# Mutating a minibinder against selenoprotein B

The binder covers a broad surface of its target, selenoprotein B of a bacterial glycine/betaine/sarcosine/D-proline reductase. Largely nonpolar strands run through this surface, bordered by helices and loops that mix hydrophobic and charged side chains.

Target sequence: MDFTAIEKEFIRQKVLPDFDWTRFDQPTHPVPLKKPVQQCRVALVTTSGAYLREKQQPFTTKSPTGDDSFRIIPNETPIEAIALAHPGYNTRRALQDLDCVFPLSLLNRLQRHEEIGATAPRHFSFMGFIPQTERLLADIAPQVGVELQRDQVDLALLVPS

Starting binder, 89 residues: MSGDTIALRILFPNRYTYDGDEVIRLRARRRDDDDDAEVVSAMISPREGIVTYFRRDDSLERMTVEDFFRLYVPDPDGRSPSFLLPVDR

Here is the predicted structure of the unmutated complex.
Amino acid sequence: MDFTAIEKEFIRQKVLPDFDWTRFDQPTHPVPLKKPVQQCRVALVTTSGAYLREKQQPFTTKSPTGDDSFRIIPNETPIEAIALAHPGYNTRRALQDLDCVFPLSLLNRLQRHEEIGATAPRHFSFMGFIPQTERLLADIAPQVGVELQRDQVDLALLVPS
Amino acid sequence: MSGDTIALRILFPNRYTYDGDEVIRLRARRRDDDDDAEVVSAMISPREGIVTYFRRDDSLERMTVEDFFRLYVPDPDGRSPSFLLPVDR
């Protein structure tokens, strides 16, 4: 049995069953990896709804227009300082195993074992329910791209929730 | 990676793939432990057919997908896709 095929079908059925792919059916050209991952600076970009519990406002989870904003999470943030605001999964359960949705600890473990070159100084968190995509495409995602370049990030680890 | 690529990957992570850019994270329980089965969080590269994970003592293990599933039973609720995407510089 091909576990990869089973996992891909689960994601298609549970995350985006009715999306009109023709609107976003413009393929991106591959960007080859210019150096080994063991020499790359890696940042998280997640749709976990992660935010700093005491320093940031939670994402809006109950609006029909969603929330297209993002939060910046410093790499040195203690796990206890991270909260989750997301309408699509059990956030209390995910806080007991944060690596499932916001794998900051995993990324730093990979760096300690030299599986990546460095962790980035900042990571980026979206809530992920963004039905009106115009601002995301025109402004917000380009802004994240600029911040990743500013931090000299080589690779983004995209973690959807 | 342009801003459009970031937005598309945030919204539709399984729509676009690059060579070596998919990492499937999977929770699995070690077989044949009667009382205290070790649970690991495995990182699977489907392209390479290789699984990487940490043991309880923080040691790193690496093996083929086939060898991994001889030793571990996957938790179907513990799967999370992720993607490594180059950033344009």

All structures and effects described here are model predictions, untested by experiment. Every mutation is in the binder. Each mutant is made from, and compared with, the working design, meaning the best one so far.

## F54Q, L60H, L85Y and D88Y

Binder F54 rests against target L106, R109, L110 and H113, and L60 against target H113 and E115. L85 pairs its backbone with target A156 and touches L158, while D88's backbone hydrogen-bonds to target Q149. What follows from replacing all four?

Prediction: A large predicted loss, with no reliable binding arrangement. Polar replacements at 54 and 60 may weaken hydrophobic packing, but no single mutation can be blamed.

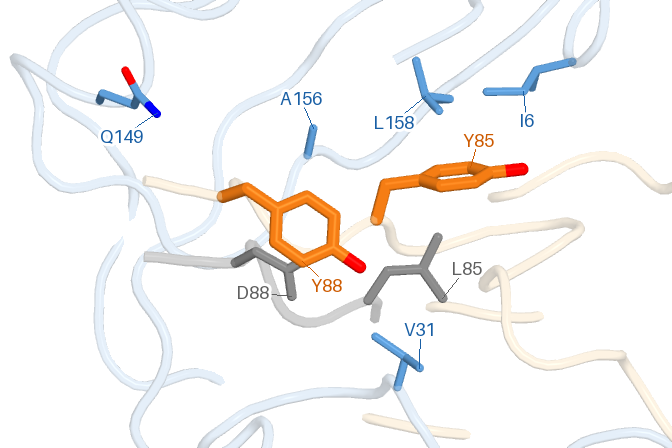
L85Y and D88Y near target Q149, A156 and L158, with old side chains gray, new ones orange and target residues blue. These views use one predicted model apiece and draw its polar contacts as dashes; the text follows the consensus of the predictions, so the two can differ.

## G3A, I10Y, F12H and V87A

Binder G3 grazes target A141 and P142, I10 touches target V45 and T47, and F12 has no consistent partner. V87 nestles among target L148, V153, D154 and L155, pairing backbones with D154. How does this mutant compare?

Prediction: Predicted affinity decreases sharply, and the binder cannot be placed with confidence. Tyrosine may crowd position 10, or alanine may underfill position 87.

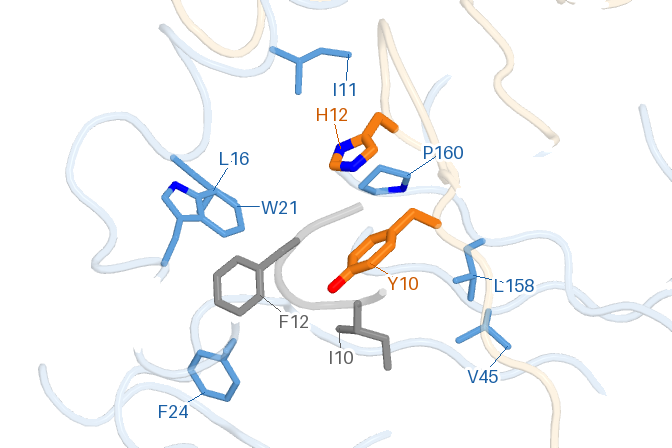
I10Y and F12H, overlaid on the earlier pose, near target L16, W21, V45 and L158.

## I10Q, F12I, P46A and D58H

Binder I10 contacts target V45 and T47; F12 and P46 lack steady contacts. D58 forms salt bridges with target R109 and R112, and its backbone hydrogen-bonds to H113. What do these mutations do?

Prediction: The predicted loss is large, and no dependable complex emerges. Removing the negative charge beside the target's arginines is one plausible cause, and making position 10 polar is another.

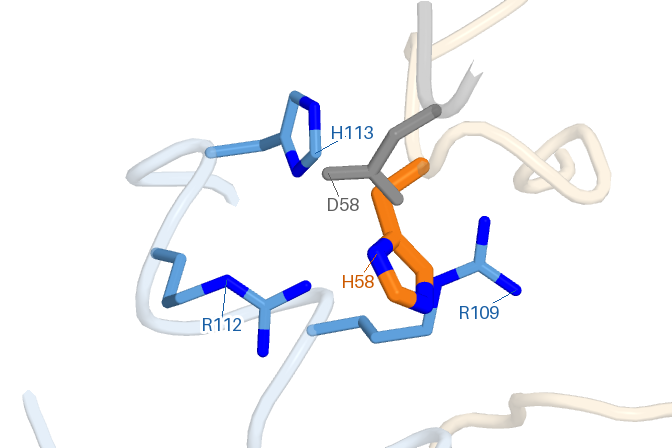
D58H, overlaid on the earlier pose, beside target R109, R112 and H113.

## G3L and D58Y

Binder G3 only brushes target A141 and P142, while D58 engages target R109, R112 and H113. What happens with larger side chains at both positions?

Prediction: Predicted affinity decreases. The binder adopts a different pose, in which L3 meets target A141 and V144 but Y58 has no stable partner. The added packing probably cannot repay the missing salt bridges.

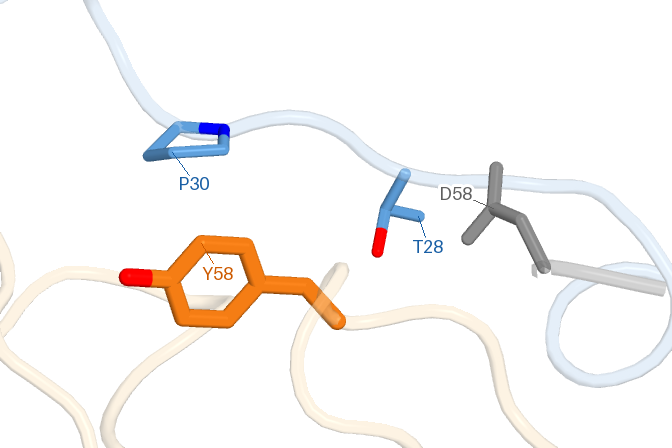
D58Y with target T28 and P30, the old binder overlaid on the new pose.

## F12I and L84I

Binder F12 makes no lasting contact, and L84 lies against target L157. How does isoleucine fare at each?

Prediction: This is a large predicted loss. The pose shifts, bringing I12 to target L158 and I84 to target L155 instead of L157. Isoleucine branches nearer the backbone than leucine and may fit differently, though the contacts hardly explain so large an effect.

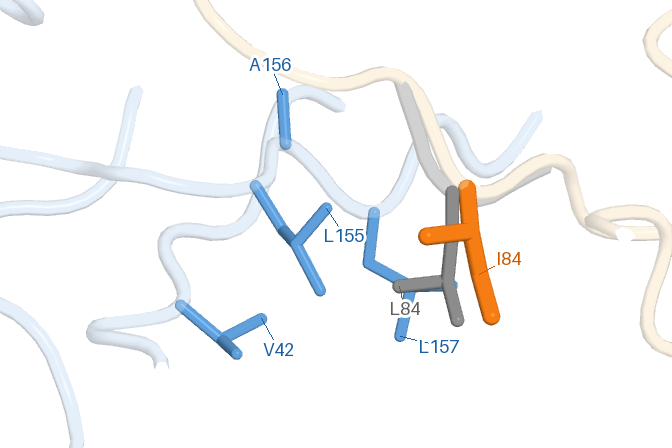
L84I near target V42, L155, A156 and L157.

## I24K, F54Y, L84W and L85F

Binder I24 has no regular partner, F54 covers target L106, R109, L110 and H113, and L84 touches target L157. L85 pairs with target A156 and contacts L158. What comes of a lysine and three new aromatics?

Prediction: Predicted affinity decreases steeply, leaving no trustworthy pose. Rings at 84 and 85 may be too bulky for the paired strands, although the other mutations could contribute.

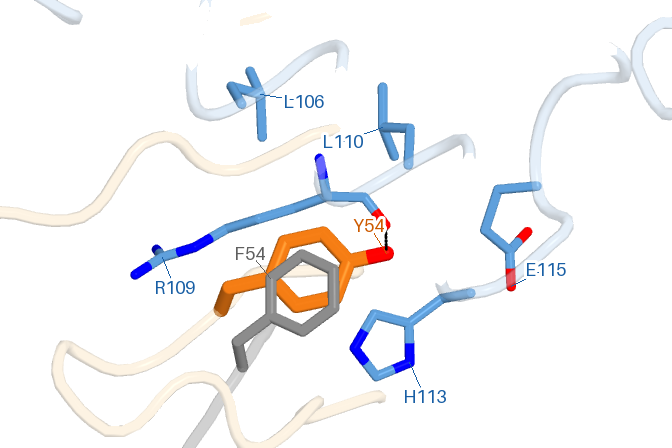
F54Y beside target L106, R109, L110 and H113.

## R9F and L85V

Binder R9, in the first helix, has no steady hold on the target. L85 pairs with target A156 and leans on L158. What is the effect of this pair?

Prediction: Predicted affinity increases, and this mutant becomes the working design. In a shifted pose, F9 spreads across target V45, T46, T47, L158, V159 and P160. V85 keeps the leucine's contacts, and binder M1 reaches target A156 and L158. The ring plausibly covers a largely nonpolar patch, while valine suits a strand; their contributions are not separated.

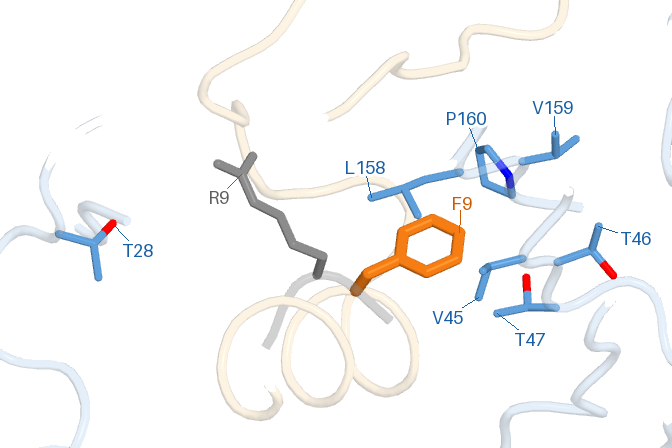
R9F among target V45, T46, T47, L158, V159 and P160.

## S80I and V85W

Binder S80 skims target C100, and V85 pairs with target A156 while touching L158. How does added hydrophobic bulk affect the complex?

Prediction: A large predicted loss results, without a credible pose. Tryptophan joins tyrosine and phenylalanine as rings at 85 found in such mutants. This suggests limited room, though each comes with other mutations.

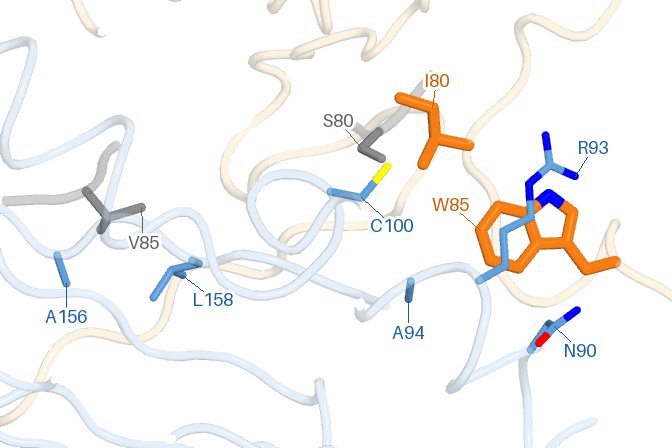
V85W and S80I, overlaid on the earlier pose, near target C100, A156 and L158.

## R27M and V85L

Binder R27 forms a salt bridge with target D97 but also sits near the like-charged target R93. V85 contacts target A156 and L158. What happens with methionine at 27 and leucine back at 85?

Prediction: Predicted affinity decreases greatly. The pose moves, M27 only grazes target D97, and L85 keeps its backbone pairing but misses target L158. Binder F9 also loses target T46. Either the lost salt bridge or the longer side chain at 85 could be responsible.

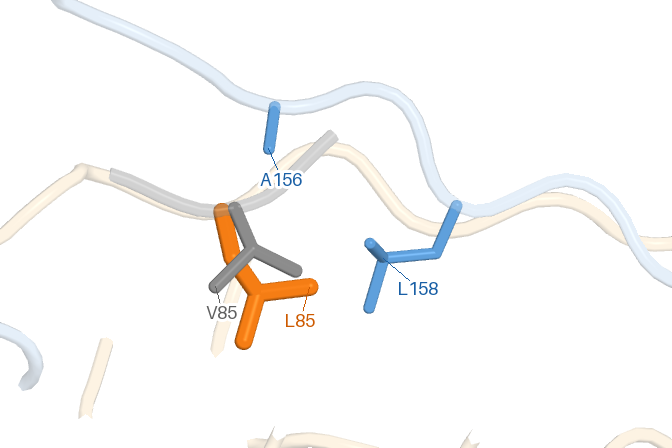
V85L beside target A156 and L158.

## T5Q and P81R

Binder T5 lightly touches target M1, and P81 lightly touches target P160. What do longer polar side chains bring?

Prediction: They bring a predicted gain, and both are carried forward. Q5 meets target T28, while R81 just brushes target L158 and P160. Binder L11 gains target I130 and Y16 gains target L158; S82 trades target V159 for L157, and F9 loses target V45. The benefit may lie in these small rearrangements, with no clear single cause.

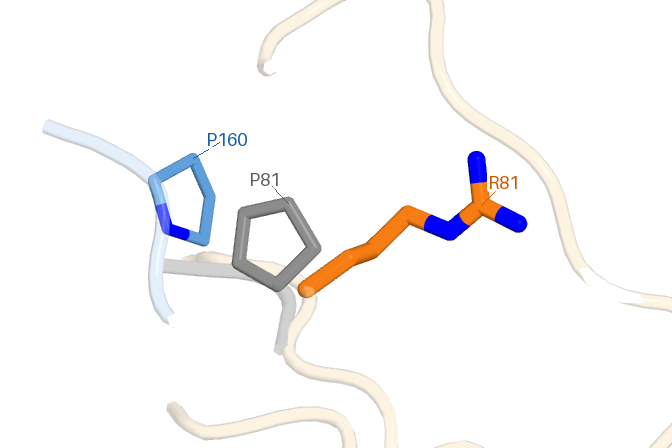
P81R next to target P160.

## L11F and P46V

Binder L11 sits among target F19, I130, T133 and L136, whereas P46 has no consistent contact. Where do these mutations lead?

Prediction: The mutant shows a large predicted loss. As the pose shifts, F11 touches target I130, P131 and T133 but leaves F19 and L136, and V46 meets target K8. The ring may fit the leucine's site poorly and displace the helix.

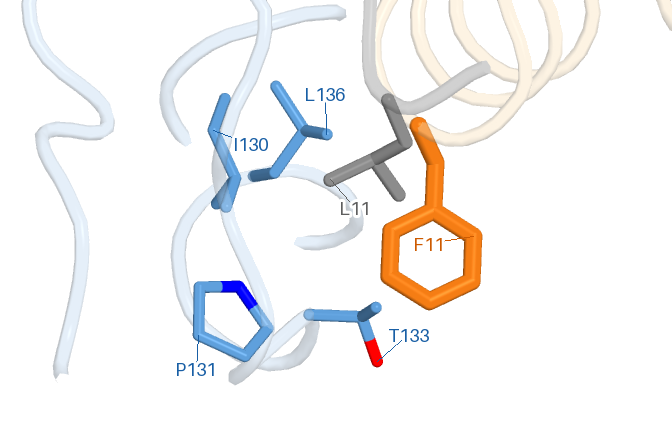
L11F near target I130, P131, T133 and L136, the old binder overlaid on the new pose.

## F9N, Y16Q, Y18L and L60I

Binder F9 covers target T47, L158, V159 and P160, and Y16 touches target L158. Y18 grazes target P30 and V31, while L60 rests on target H113 and E115. How does this combination perform?

Prediction: Predicted affinity decreases. N9 retains only target L158, Q16 and L18 have no steady contacts, and I60 keeps the leucine's partners. Losing aromatic coverage around target L158 is a likely reason.

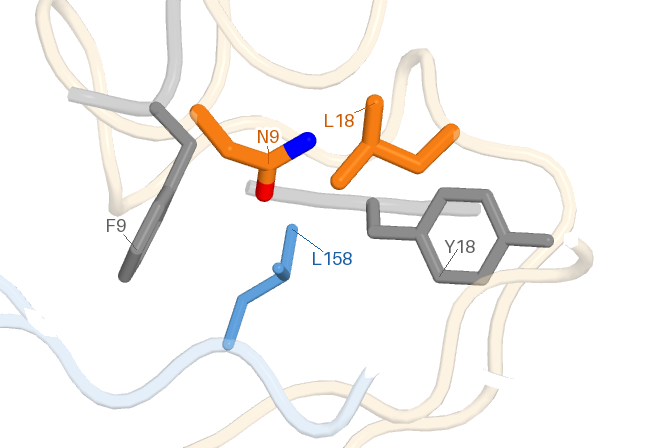
F9N and Y18L with target L158, the old binder overlaid on the new pose.

## F9Q and Y18F

Binder F9 spans target T47, L158, V159 and P160, and Y18 brushes target P30 and V31. What do glutamine and phenylalanine do here?

Prediction: The result is a large predicted loss. The binder shifts, Q9 keeps only target L158, and F18 grazes target T28. Like asparagine, glutamine appears to be a poor substitute for the ring, although neither is tested alone.

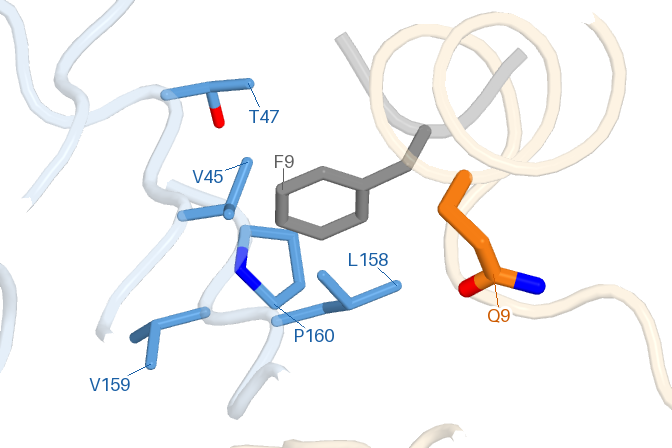
F9Q near target V45, T47, L158, V159 and P160.

## L8I and R25Y

Binder L8 contacts target M1, F3 and F24, and R25 hydrogen-bonds to the backbone of target D99 and C100. What follows when both change?

Prediction: Predicted affinity decreases sharply. In the altered pose, I8 has no stable contact, while Y25 hydrogen-bonds to target D97 and lies against D99, C100 and L106. These new contacts apparently do not offset the lost leucine packing and backbone hydrogen bonds.

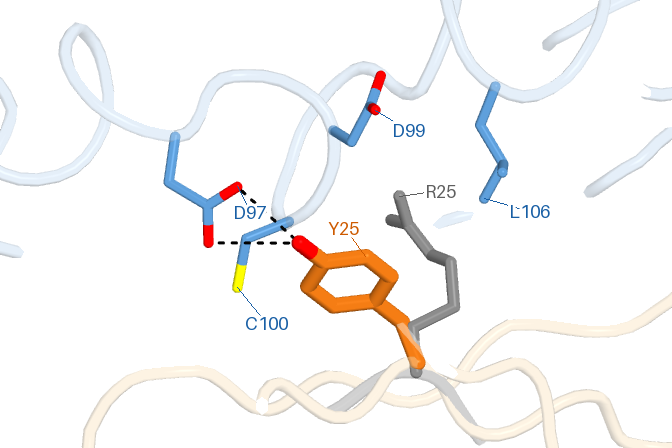
R25Y near target D97, D99, C100 and L106, the old binder overlaid on the new pose.

## I6K and D58E

Binder I6 rests on target A141 and V144. D58 bridges to target R109 and R112 and hydrogen-bonds to H113. How do a lysine and a longer acid compare?

Prediction: There is a predicted loss. The pose shifts and K6 finds no steady partner; E58 keeps target R109 and H113 but loses R112. A charge probably suits the nonpolar site at 6 poorly, and glutamate's extra length may also matter.

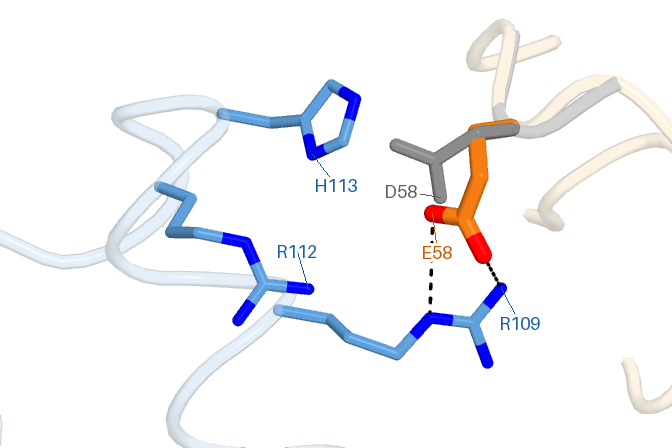
D58E beside target R109, R112 and H113, the old binder overlaid on the new pose.

## P13K, M43I, P46V and G78T

Binder P13 touches target T47 and P160, and M43 touches target L106 and L110. Neither P46 nor G78 has a regular partner. What is their combined effect?

Prediction: Predicted affinity increases, so all four enter the working design. K13 keeps target T47 and hydrogen-bonds to the backbone of G128, while I43 preserves the methionine's contacts. V46 grazes target F24, and T78 stays unengaged. Binder N14 picks up target P160 and F9 regains target V45, though some contacts elsewhere lapse. The new hydrogen bond may help, but its share is unknown.

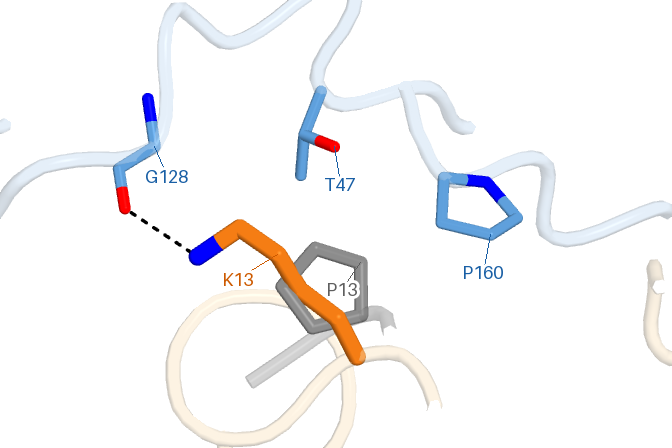
P13K near target T47, G128 and P160, the old binder overlaid on the new pose.

## A7G, F69M, F83L and P86L

Binder A7 touches target L136, F69 touches target F3 and I11, and P86 touches target L155. F83 both pairs backbones with target L158 and lies against it. How does this mutant fare?

Prediction: Predicted affinity decreases steeply. The pose shifts, G7 loses its contact, M69 merely brushes target V15, and L83 keeps only the backbone pairing. L86 adds target V31, but binder I6 loses target A141 and V144. Thinner packing at several sites, perhaps with a helix loosened by glycine, could explain this.

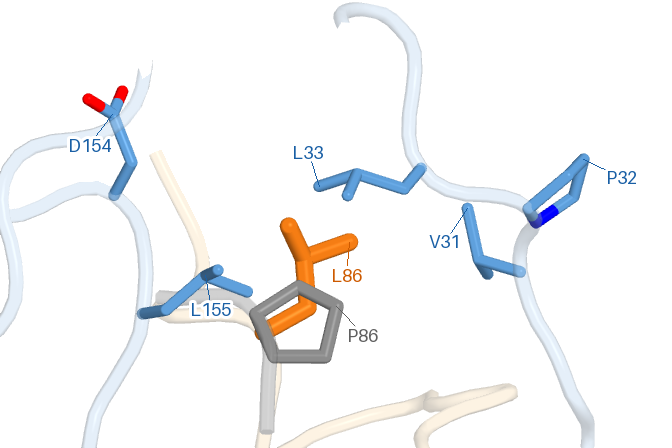
P86L near target V31, P32, L33, D154 and L155.

## What this target wants

The best design carries T5Q, R9F, P13K, M43I, P46V, G78T, P81R and L85V. It has a confidently modelled interface and a large predicted gain over the start.

Final binder: MSGDQIALFILFKNRYTYDGDEVIRLRARRRDDDDDAEVVSAIISVREGIVTYFRRDDSLERMTVEDFFRLYVPDPDTRSRSFLVPVDR

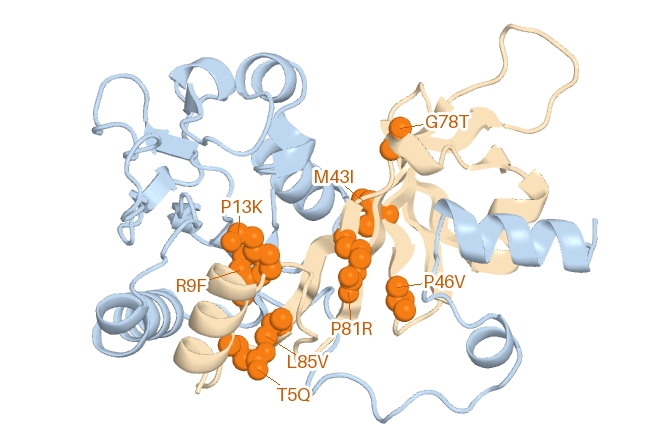
The whole final complex, target pale blue and binder pale orange, with side chains that differ from the start as orange spheres.

Because mutations always come in groups, preferences at single positions remain inferences. The predictions favor backbone pairing of binder F83, V85 and V87 with target L158, A156 and D154, with leucine at 84 and compact valine at 85. In the first helix, they favor phenylalanine at 9 over target V45 to T47 and L158 to P160, supported by aliphatic I6, I10 and L11 against target A141, V144, F126 and L136.

Elsewhere, the favored designs place hydrophobic I43, F54 and L60 along the target surface from L106 to E115, and F69 against target F3 and I11. Binder D58 and R62 complement target R109 and E115, while K13 and R25 donate hydrogen bonds to the target's backbone.

The predictions argue against aromatic rings at binder positions 10, 11 and 85, polar side chains at 6, 9 and 10, and replacing the aspartate at 58.